Student: The target is a flavodoxin-like domain-containing protein from Rothia. Its site mixes greasy helical side chains with polar groups and loop backbone, so how does a binder cover the first while satisfying the rest?

The target sequence is MSSQVLVLFASQYGFTENYARWIAEDLLSLRPEVEVQLSPIAQATAAQVQAADAVVAGASDYGGFLTGAGELKKLAPQLKSKPRFFFSVSFSGLAGAPAEKLDGIVSKNFGNDLVEGARLYHFRGGLDHTRLSLKHKTTMMGIRAAIAALPNKNEANRQMLESFEKKTVDYSDRSAIAPLVEDVLAALGS

The starting 65-residue minibinder is VRKLLRNVFSRFLPGMSDEETEELARVTEEKMTDEQLIAFLSAIPKTPEEEELLREFKAEVRRRQ

Modelled complex:
Amino acid sequence: MSSQVLVLFASQYGFTENYARWIAEDLLSLRPEVEVQLSPIAQATAAQVQAADAVVAGASDYGGFLTGAGELKKLAPQLKSKPRFFFSVSFSGLAGAPAEKLDGIVSKNFGNDLVEGARLYHFRGGLDHTRLSLKHKTTMMGIRAAIAALPNKNEANRQMLESFEKKTVDYSDRSAIAPLVEDVLAALGS
Amino acid sequence: VRKLLRNVFSRFLPGMSDEETEELARVTEEKMTDEQLIAFLSAIPKTPEEEELLREFKAEVRRRQ
């Protein structure tokens, strides 16, 4: 009887989906007998969650709001009995944020009940200003103006300003998923 | 308005310390006009509590005019 891993994602600009695909690929590479299903959160069913031996779910972080959180929470009754591995993907998070702050964002979005007993991970994505919605562009221009006024800028601030000049930056790091992949395989046993 | 700015900056730029966040909020309030602050804060994603804070700020601006 093969173990089943369900890998869920909600992605605004594709960075979170890329991480989800990398996780699925690495799980299969390290343990080819495992069954891995990859699905958007919005398309996941209670039956899929119930059948899974472990669930991975990743969401894009936009200003502290995780994409797909509402849909994921609808699956909470099935998820709470499963080994759970949640990740967020943000542009500026790991450029200086302590893990506790990033964990807090996940808890506020997914709810304390769902996050209790889960493992949490935080990955860095990118920004593509050519693909931003009008509302997101307006927000980002305000952020740009605010940061430009700072007399002292940290690395995350400087990278944010740089993204406007380059229009597209990608700080994705495939190697960052290794702890998550190892933890999922450990939860499945040998 | 300062509390609202701190809240949104803390969530959007979580890599800043509390001191850095306060300074960003301070310089933003100093540099932007009331109209610019309202436009920016209206566009940024907000919690229901933060929407109420924005409503309170708009009311305060009207009273000063």
């Amino acid at each position: 009887m093969s173990s089943q891993v369900l890998v869920l994602f909600a992605s605004q600009y594709g960075f979170t989906e890329n991480y989800a695909r990398w996780i699925a690929e690495d799980l299969l590479s390290l343990r080819p007998e495992v069954e891995v299903q990859l699905s958007p959160i919005a398309q996941a069913t209670a039956a899929q969650v119930q059948a899974a031996d472990a669930v991975v779910a990743g969401a894009s972080d936009y200003g502290g709001f995780l994409t797909g959180a509402g849909e994921l929470k609808k699956l909470a009754p099935q998820l709470k009995s499963k080994p759970r591995f949640f990740f967020s993907v943000s542009f500026s998070g790991l450029a200086g944020a302590p893990a506790e702050k990033l964990d807090g964002i996940v808890s506020k979005n997914f709810g304390n009940d769902l996050v209790e007993g889960a493992r949490l991970y935080h990955f860095r994505g990118g920004l593509d200003h050519t693909r931003l919605s009008l509302k997101h562009k307006t927000t980002m221009m305000g952020i740009r103006a605010a940061i430009a006024a700072l007399p002292n800028k940290n690395e995350a601030n400087r990278q944010m300003l740089e993204s406007f000049e380059k229009k597209t930056v990608d700080y994705s790091d495939r190697s960052a998923i290794a702890p998550l992949v190892e933890d999922v395989l450990a939860a499945l046993g040998s | 308005v300062r509390k609202l700015l701190r809240n949104v900056f803390s969530r959007f730029l979580p890599g800043m310390s509390d001191e850095e966040t306060e300074e960003l909020a301070r310089v933003t309030e100093e540099k932007m006009t009331d109209e610019q602050l309202i436009a920016f804060l209206s566009a940024i994603p907000k919690t229901p509590e933060e929407e109420e804070l924005l409503r309170e700020f708009k009311a305060e601006v009207r009273r000063r005019q």

Tutor: We can judge each variant against the baseline, the best design so far. All structures and binding effects here are computed estimates that would need confirming by experiment.

Student: Binder loop residue L13 rests against target I147, and K46, in another loop, grazes target F65. How is binding affected by L13→F with K46→L?

Tutor: Negatively, in the prediction. F13 reaches target I143, I147 and M160, and L46 still grazes F65, but binder E20 loses its hydrogen bond to target N154. Either edit could be responsible, and the baseline stays.

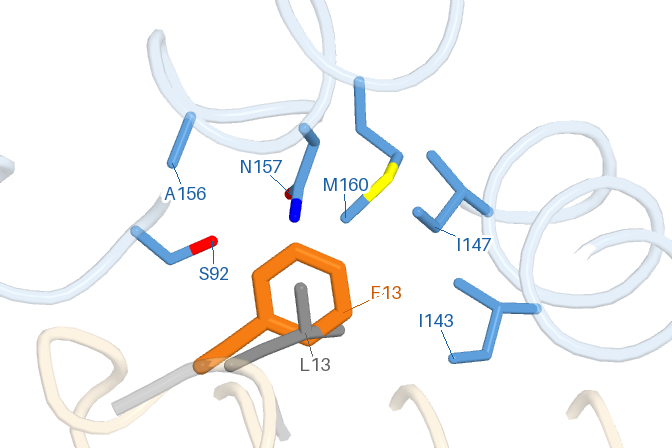
L13→F near target I143, I147 and M160, with the old side chain gray, the new one orange and target residues blue. Each close-up shows one of several predicted models, with close polar atoms joined by dashes; the discussion ignores those that don't recur across predictions.

Student: In the binder, E22 on helix 2 has no steady contact, while loop residue I44 leans on target T139. Does E22→D with I44→A compromise recognition?

Tutor: No, predicted recognition improves, and both edits carry forward. D22 makes no steady contact either, but the A44 backbone hydrogen-bonds to T139, which binder F40 now touches too. The smaller side chain may let the loop settle closer.

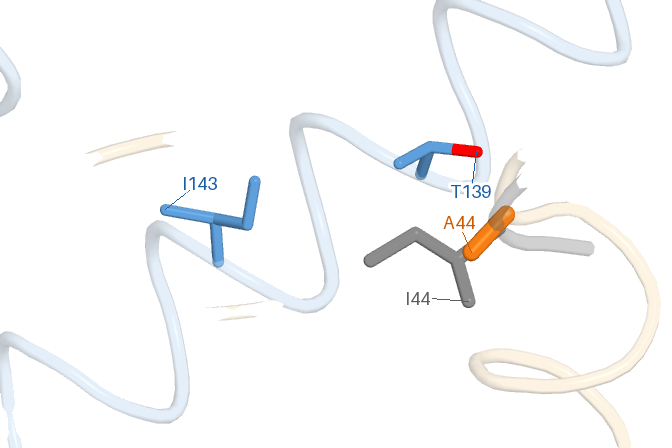
I44→A beside target T139 and I143.

Student: E20 on binder helix 2 bonds to target N154, and F40 on helix 3 covers target T139, G142 and I143. What happens to affinity with E20→D and F40→I?

Tutor: Predicted affinity falls sharply. D20 has no steady partner, and I40 keeps only G142. A shorter acid probably cannot reach, and isoleucine may cover the helix less fully than a ring, though their shares of the loss are unclear.

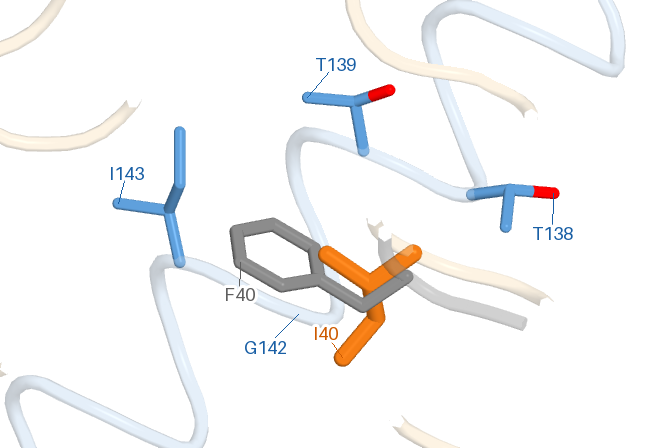
F40→I beside target T139, G142 and I143.

Student: On binder helix 1, F9 touches target A146, while R11 lies along target G63, G64 and F65, hydrogen-bonding to the G63 backbone. How do F9→W and R11→N affect binding?

Tutor: Very negatively, as modelled. W9 adds target I143, but N11 loses F65 and the hydrogen bond, and binder F12 and E20 lose hydrogen bonds too. Asparagine may be too short, or tryptophan may displace the helix.

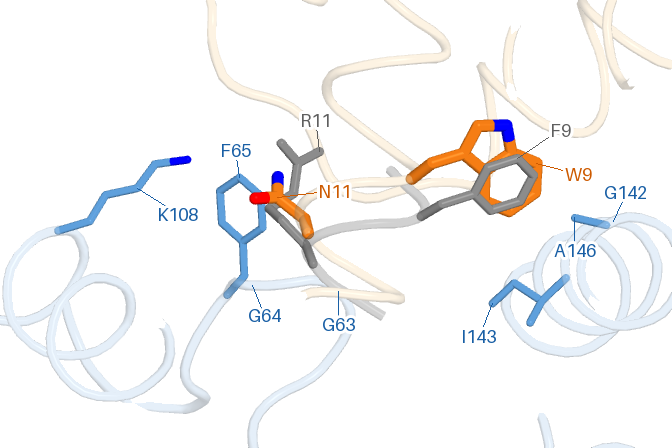
R11→N and F9→W with target G63, G64, F65, I143 and A146.

Student: F12 on binder helix 1 sits among target Y62, G63, T139, M140 and I143, its backbone bonded to S92. Binder loop residue P14 touches target S92, A97 and K101, its backbone bonded to K101. Do F12→L and P14→R compromise recognition?

Tutor: Yes, severely, by prediction. L12 keeps only Y62, G63 and I143, while R14 trades proline's partners for target G96 and a salt bridge to target D61. The new charge pair apparently cannot replace the lost packing and backbone bonds.

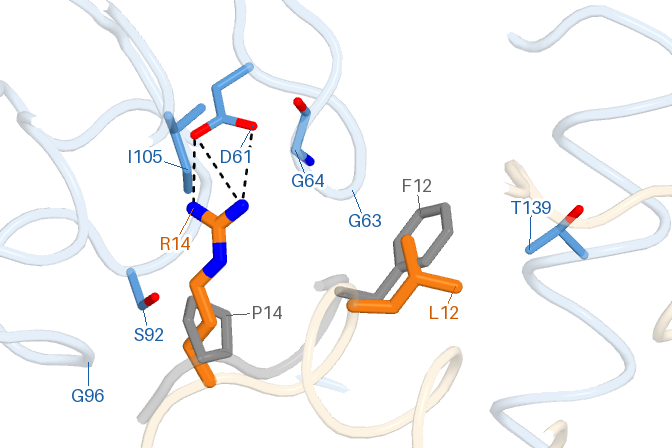
P14→R and F12→L with target D61, G63, S92, G96 and T139.

Student: Binder loop residue M16 only brushes target K101, N154 and N157, and A39 on helix 3 brushes target T138. What happens to affinity with M16→Q and A39→K?

Tutor: Computed affinity rises, making this the baseline. Q16 hydrogen-bonds to both asparagines, and K39 settles against T138. An amide can both donate and accept hydrogen bonds, which plausibly suits this polar patch, though K39 may contribute.

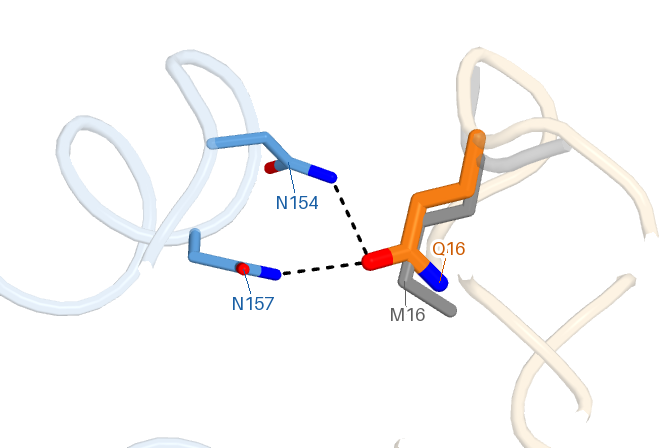
M16→Q beside target N154 and N157.

Student: Back at binder F12, between target Y62 and the helix bearing I143, how is binding affected by F12→Y?

Tutor: It isn't, really, in the prediction, so F12 stays. Y12 loses Y62 but retains the other contacts and the backbone bond to target S92. Preserving the aromatic ring seems to be enough.

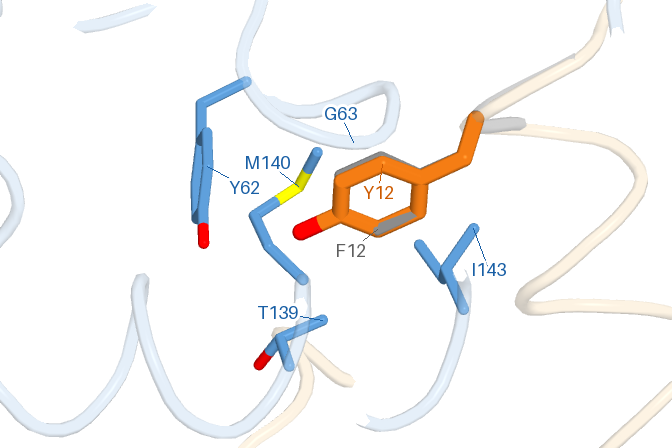
F12→Y among target Y62, G63, T139, M140 and I143.

Student: Binder R11 holds the target loop at G63, while L13 now only skims target I147, A156, N157 and M160. Does R11→T with L13→W compromise recognition?

Tutor: Yes, modelled recognition suffers greatly. W13 contacts target F91, I147, A156 and M160 and hydrogen-bonds to N157, but T11 keeps only target G64. Both variants lacking R11 fare badly, suggesting its reach matters, although neither isolates it.

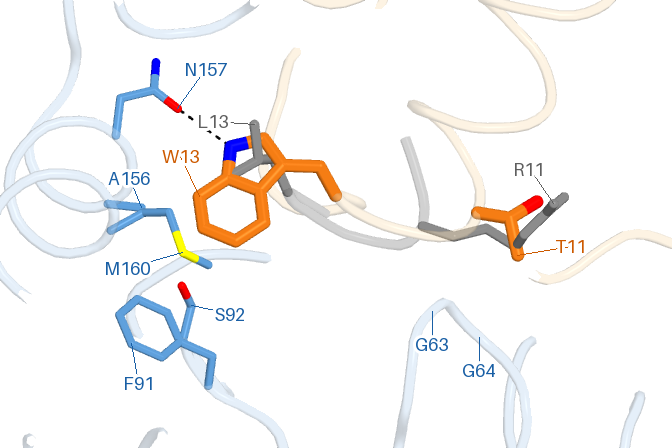
L13→W and R11→T with target G63, G64, F91, N157 and M160.

Student: V27 on binder helix 2 meets target A149. What happens to affinity with V27→A?

Tutor: Predicted affinity holds steady, and the baseline keeps valine. A27 hardly reaches A149, so that contact probably contributes little.

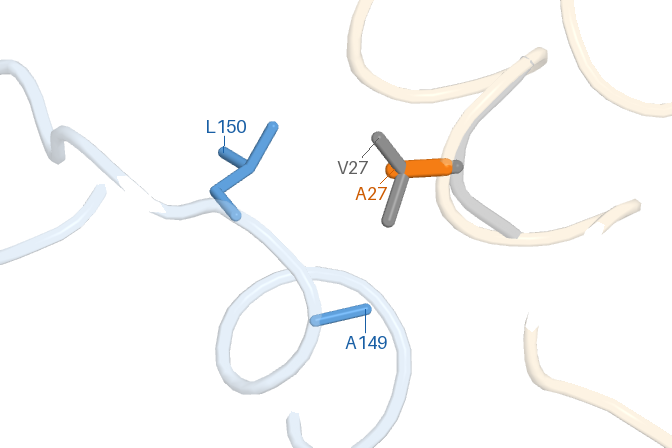
V27→A beside target A149 and L150.

Student: Binder E20 bonds to target N154. A43 on helix 3 touches target T138, with a backbone bond to T139. How is binding affected by E20→Y and A43→L?

Tutor: The computed effect is strongly negative. Y20 touches target L150 and N152 and bonds to N157 and the L150 backbone, while L43 adds target K135. However, binder T28 loses target A146, and binder A44 loses its T139 bond. The added bulk may shift the binder out of position.

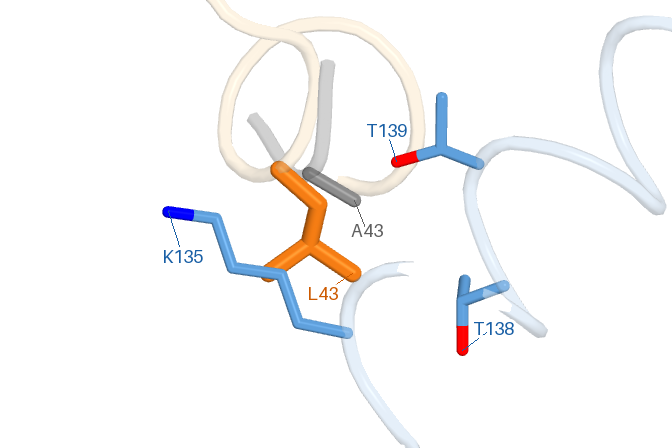
A43→L beside target K135, T138 and T139.

Student: Binder K46 makes only glancing contact with target F65. Does K46→R compromise recognition?

Tutor: No, predicted recognition is essentially unaffected, and lysine stays. R46 grazes F65 in the same way, as seems reasonable for another long, positive side chain.

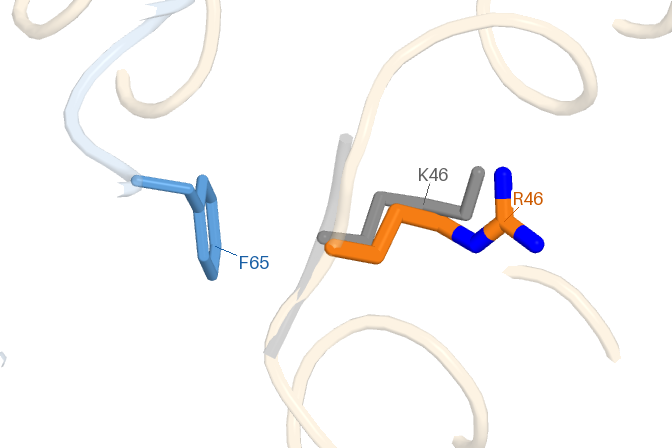
K46→R beside target F65.

Student: In that same binder loop, A44 bonds through its backbone to target T139, and K46 is still near F65. What happens to affinity with A44→F and K46→D?

Tutor: It is expected to fall steeply. Both new residues contact F65, F44 touches T139, and D46 forms a salt bridge with target K108. Yet binder positions 43 and 44 lose their backbone bonds to T139, and R11 loses its bond to target G63. Those losses probably outweigh the gains.

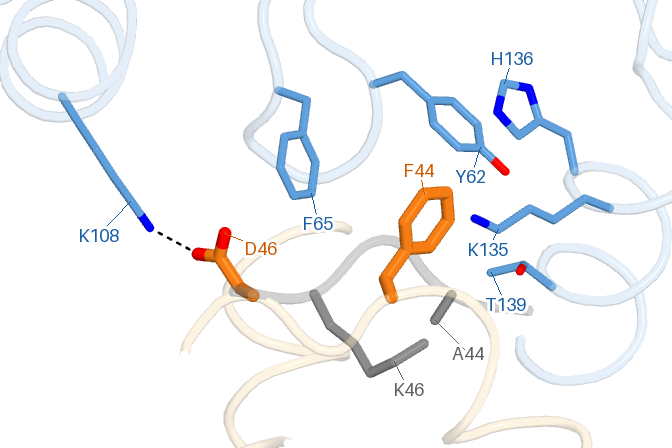
A44→F and K46→D with target F65, K108 and T139.

Student: Binder loop residue G15 lightly touches target A95, G96 and A97, as K46 does target F65. How is binding affected by G15→W with K46→L?

Tutor: Negatively, as modelled. W15 spreads over target F91, S92, G96, A156 and M160 and bonds to N154 and N157, while binder Q16 loses its N154 bond. L46 still grazes F65. Tryptophan may compete with glutamine, or losing the lysine may hurt.

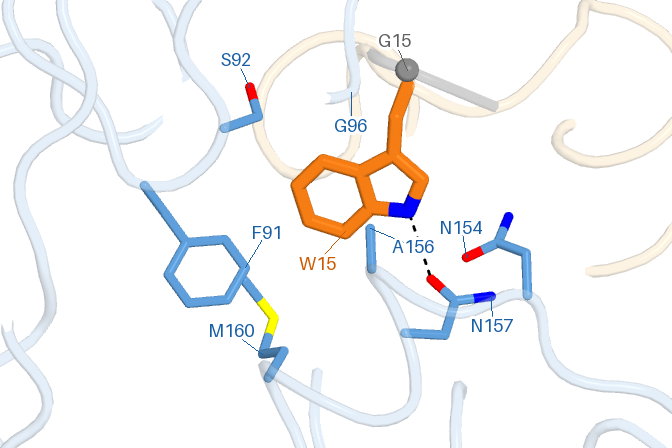
G15→W among target F91, G96, N154, N157 and M160.

Student: Binder L13 remains loosely beside target I147, A156, N157 and M160. Does L13→F alone compromise recognition?

Tutor: No, predicted recognition improves, and F13 joins the baseline. Its ring nestles against target I143, I147, A156 and M160, probably filling a hydrophobic hollow better than leucine, although binder F12 loses M160. The earlier setback with this edit may therefore reflect K46→L, or the different baseline.

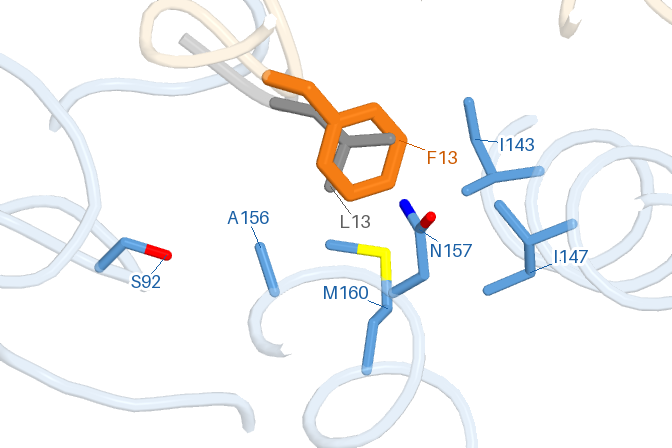
L13→F among target I143, I147, A156 and M160.

Student: Binder Q16 hydrogen-bonds to target N154 and N157. What happens to affinity with Q16→Y?

Tutor: Computed affinity falls. Y16 bonds only to N157, and binder F13 and V27 lose target A156 and L150 respectively. The compact amide seems better shaped to bridge the asparagines.

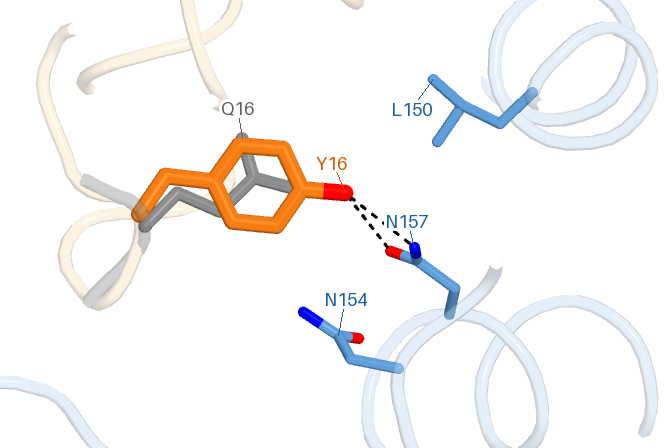
Q16→Y beside target L150, N154 and N157.

Student: E23 on binder helix 2 just skims target L150 and P151. How is binding affected by E23→N?

Tutor: Hardly at all, by prediction, so E23 stays. N23 only brushes L150, suggesting that this position has little need for charge.

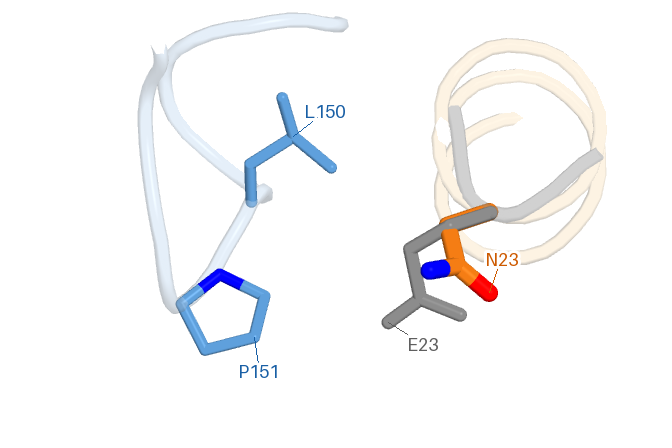
E23→N beside target L150 and P151.

Student: Which design comes out best overall?

Tutor: The one carrying L13→F, M16→Q, E22→D, A39→K and I44→A. It is predicted to bind far better than the start, and its interface is modelled with confidence.

Its sequence is VRKLLRNVFSRFFPGQSDEETDELARVTEEKMTDEQLIKFLSAAPKTPEEEELLREFKAEVRRRQ

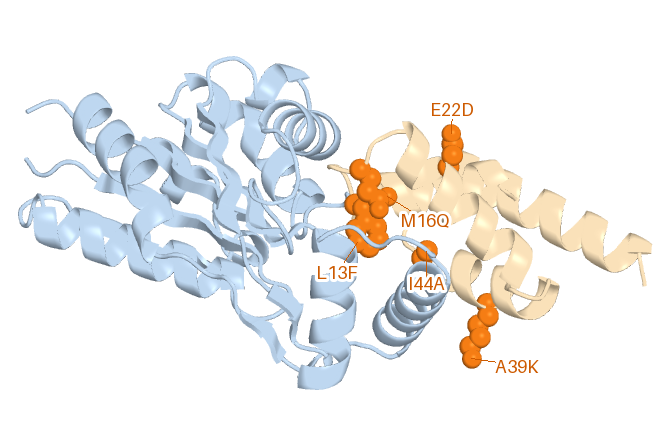
The whole final complex, with the target pale blue, the binder pale orange and side chains that differ from the start as orange spheres.

Student: So what does this target want from a binder?

Tutor: The predictions favor aromatic rings around target I143: phenylalanine at binder positions 9, 12, 13 and 40, with tyrosine tolerated at 12. Around them, they favor well-placed hydrogen bonds, with binder R11 reaching the target G63 backbone, Q16 bridging target N154 and N157, and small residues at 43 and 44 presenting their backbones to target T139. Single edits support F13 and Q16 most directly, while most other preferences are inferred from paired edits.

Binder positions 23 and 27 look tolerant, and 46 may prefer a positive charge. The predictions discourage shortening R11, removing the rings at 12 or 40, and adding bulk at 15, 43 or 44. Extra contacts, even salt bridges, repeatedly fail to improve modelled binding when they come at the cost of established hydrogen bonds.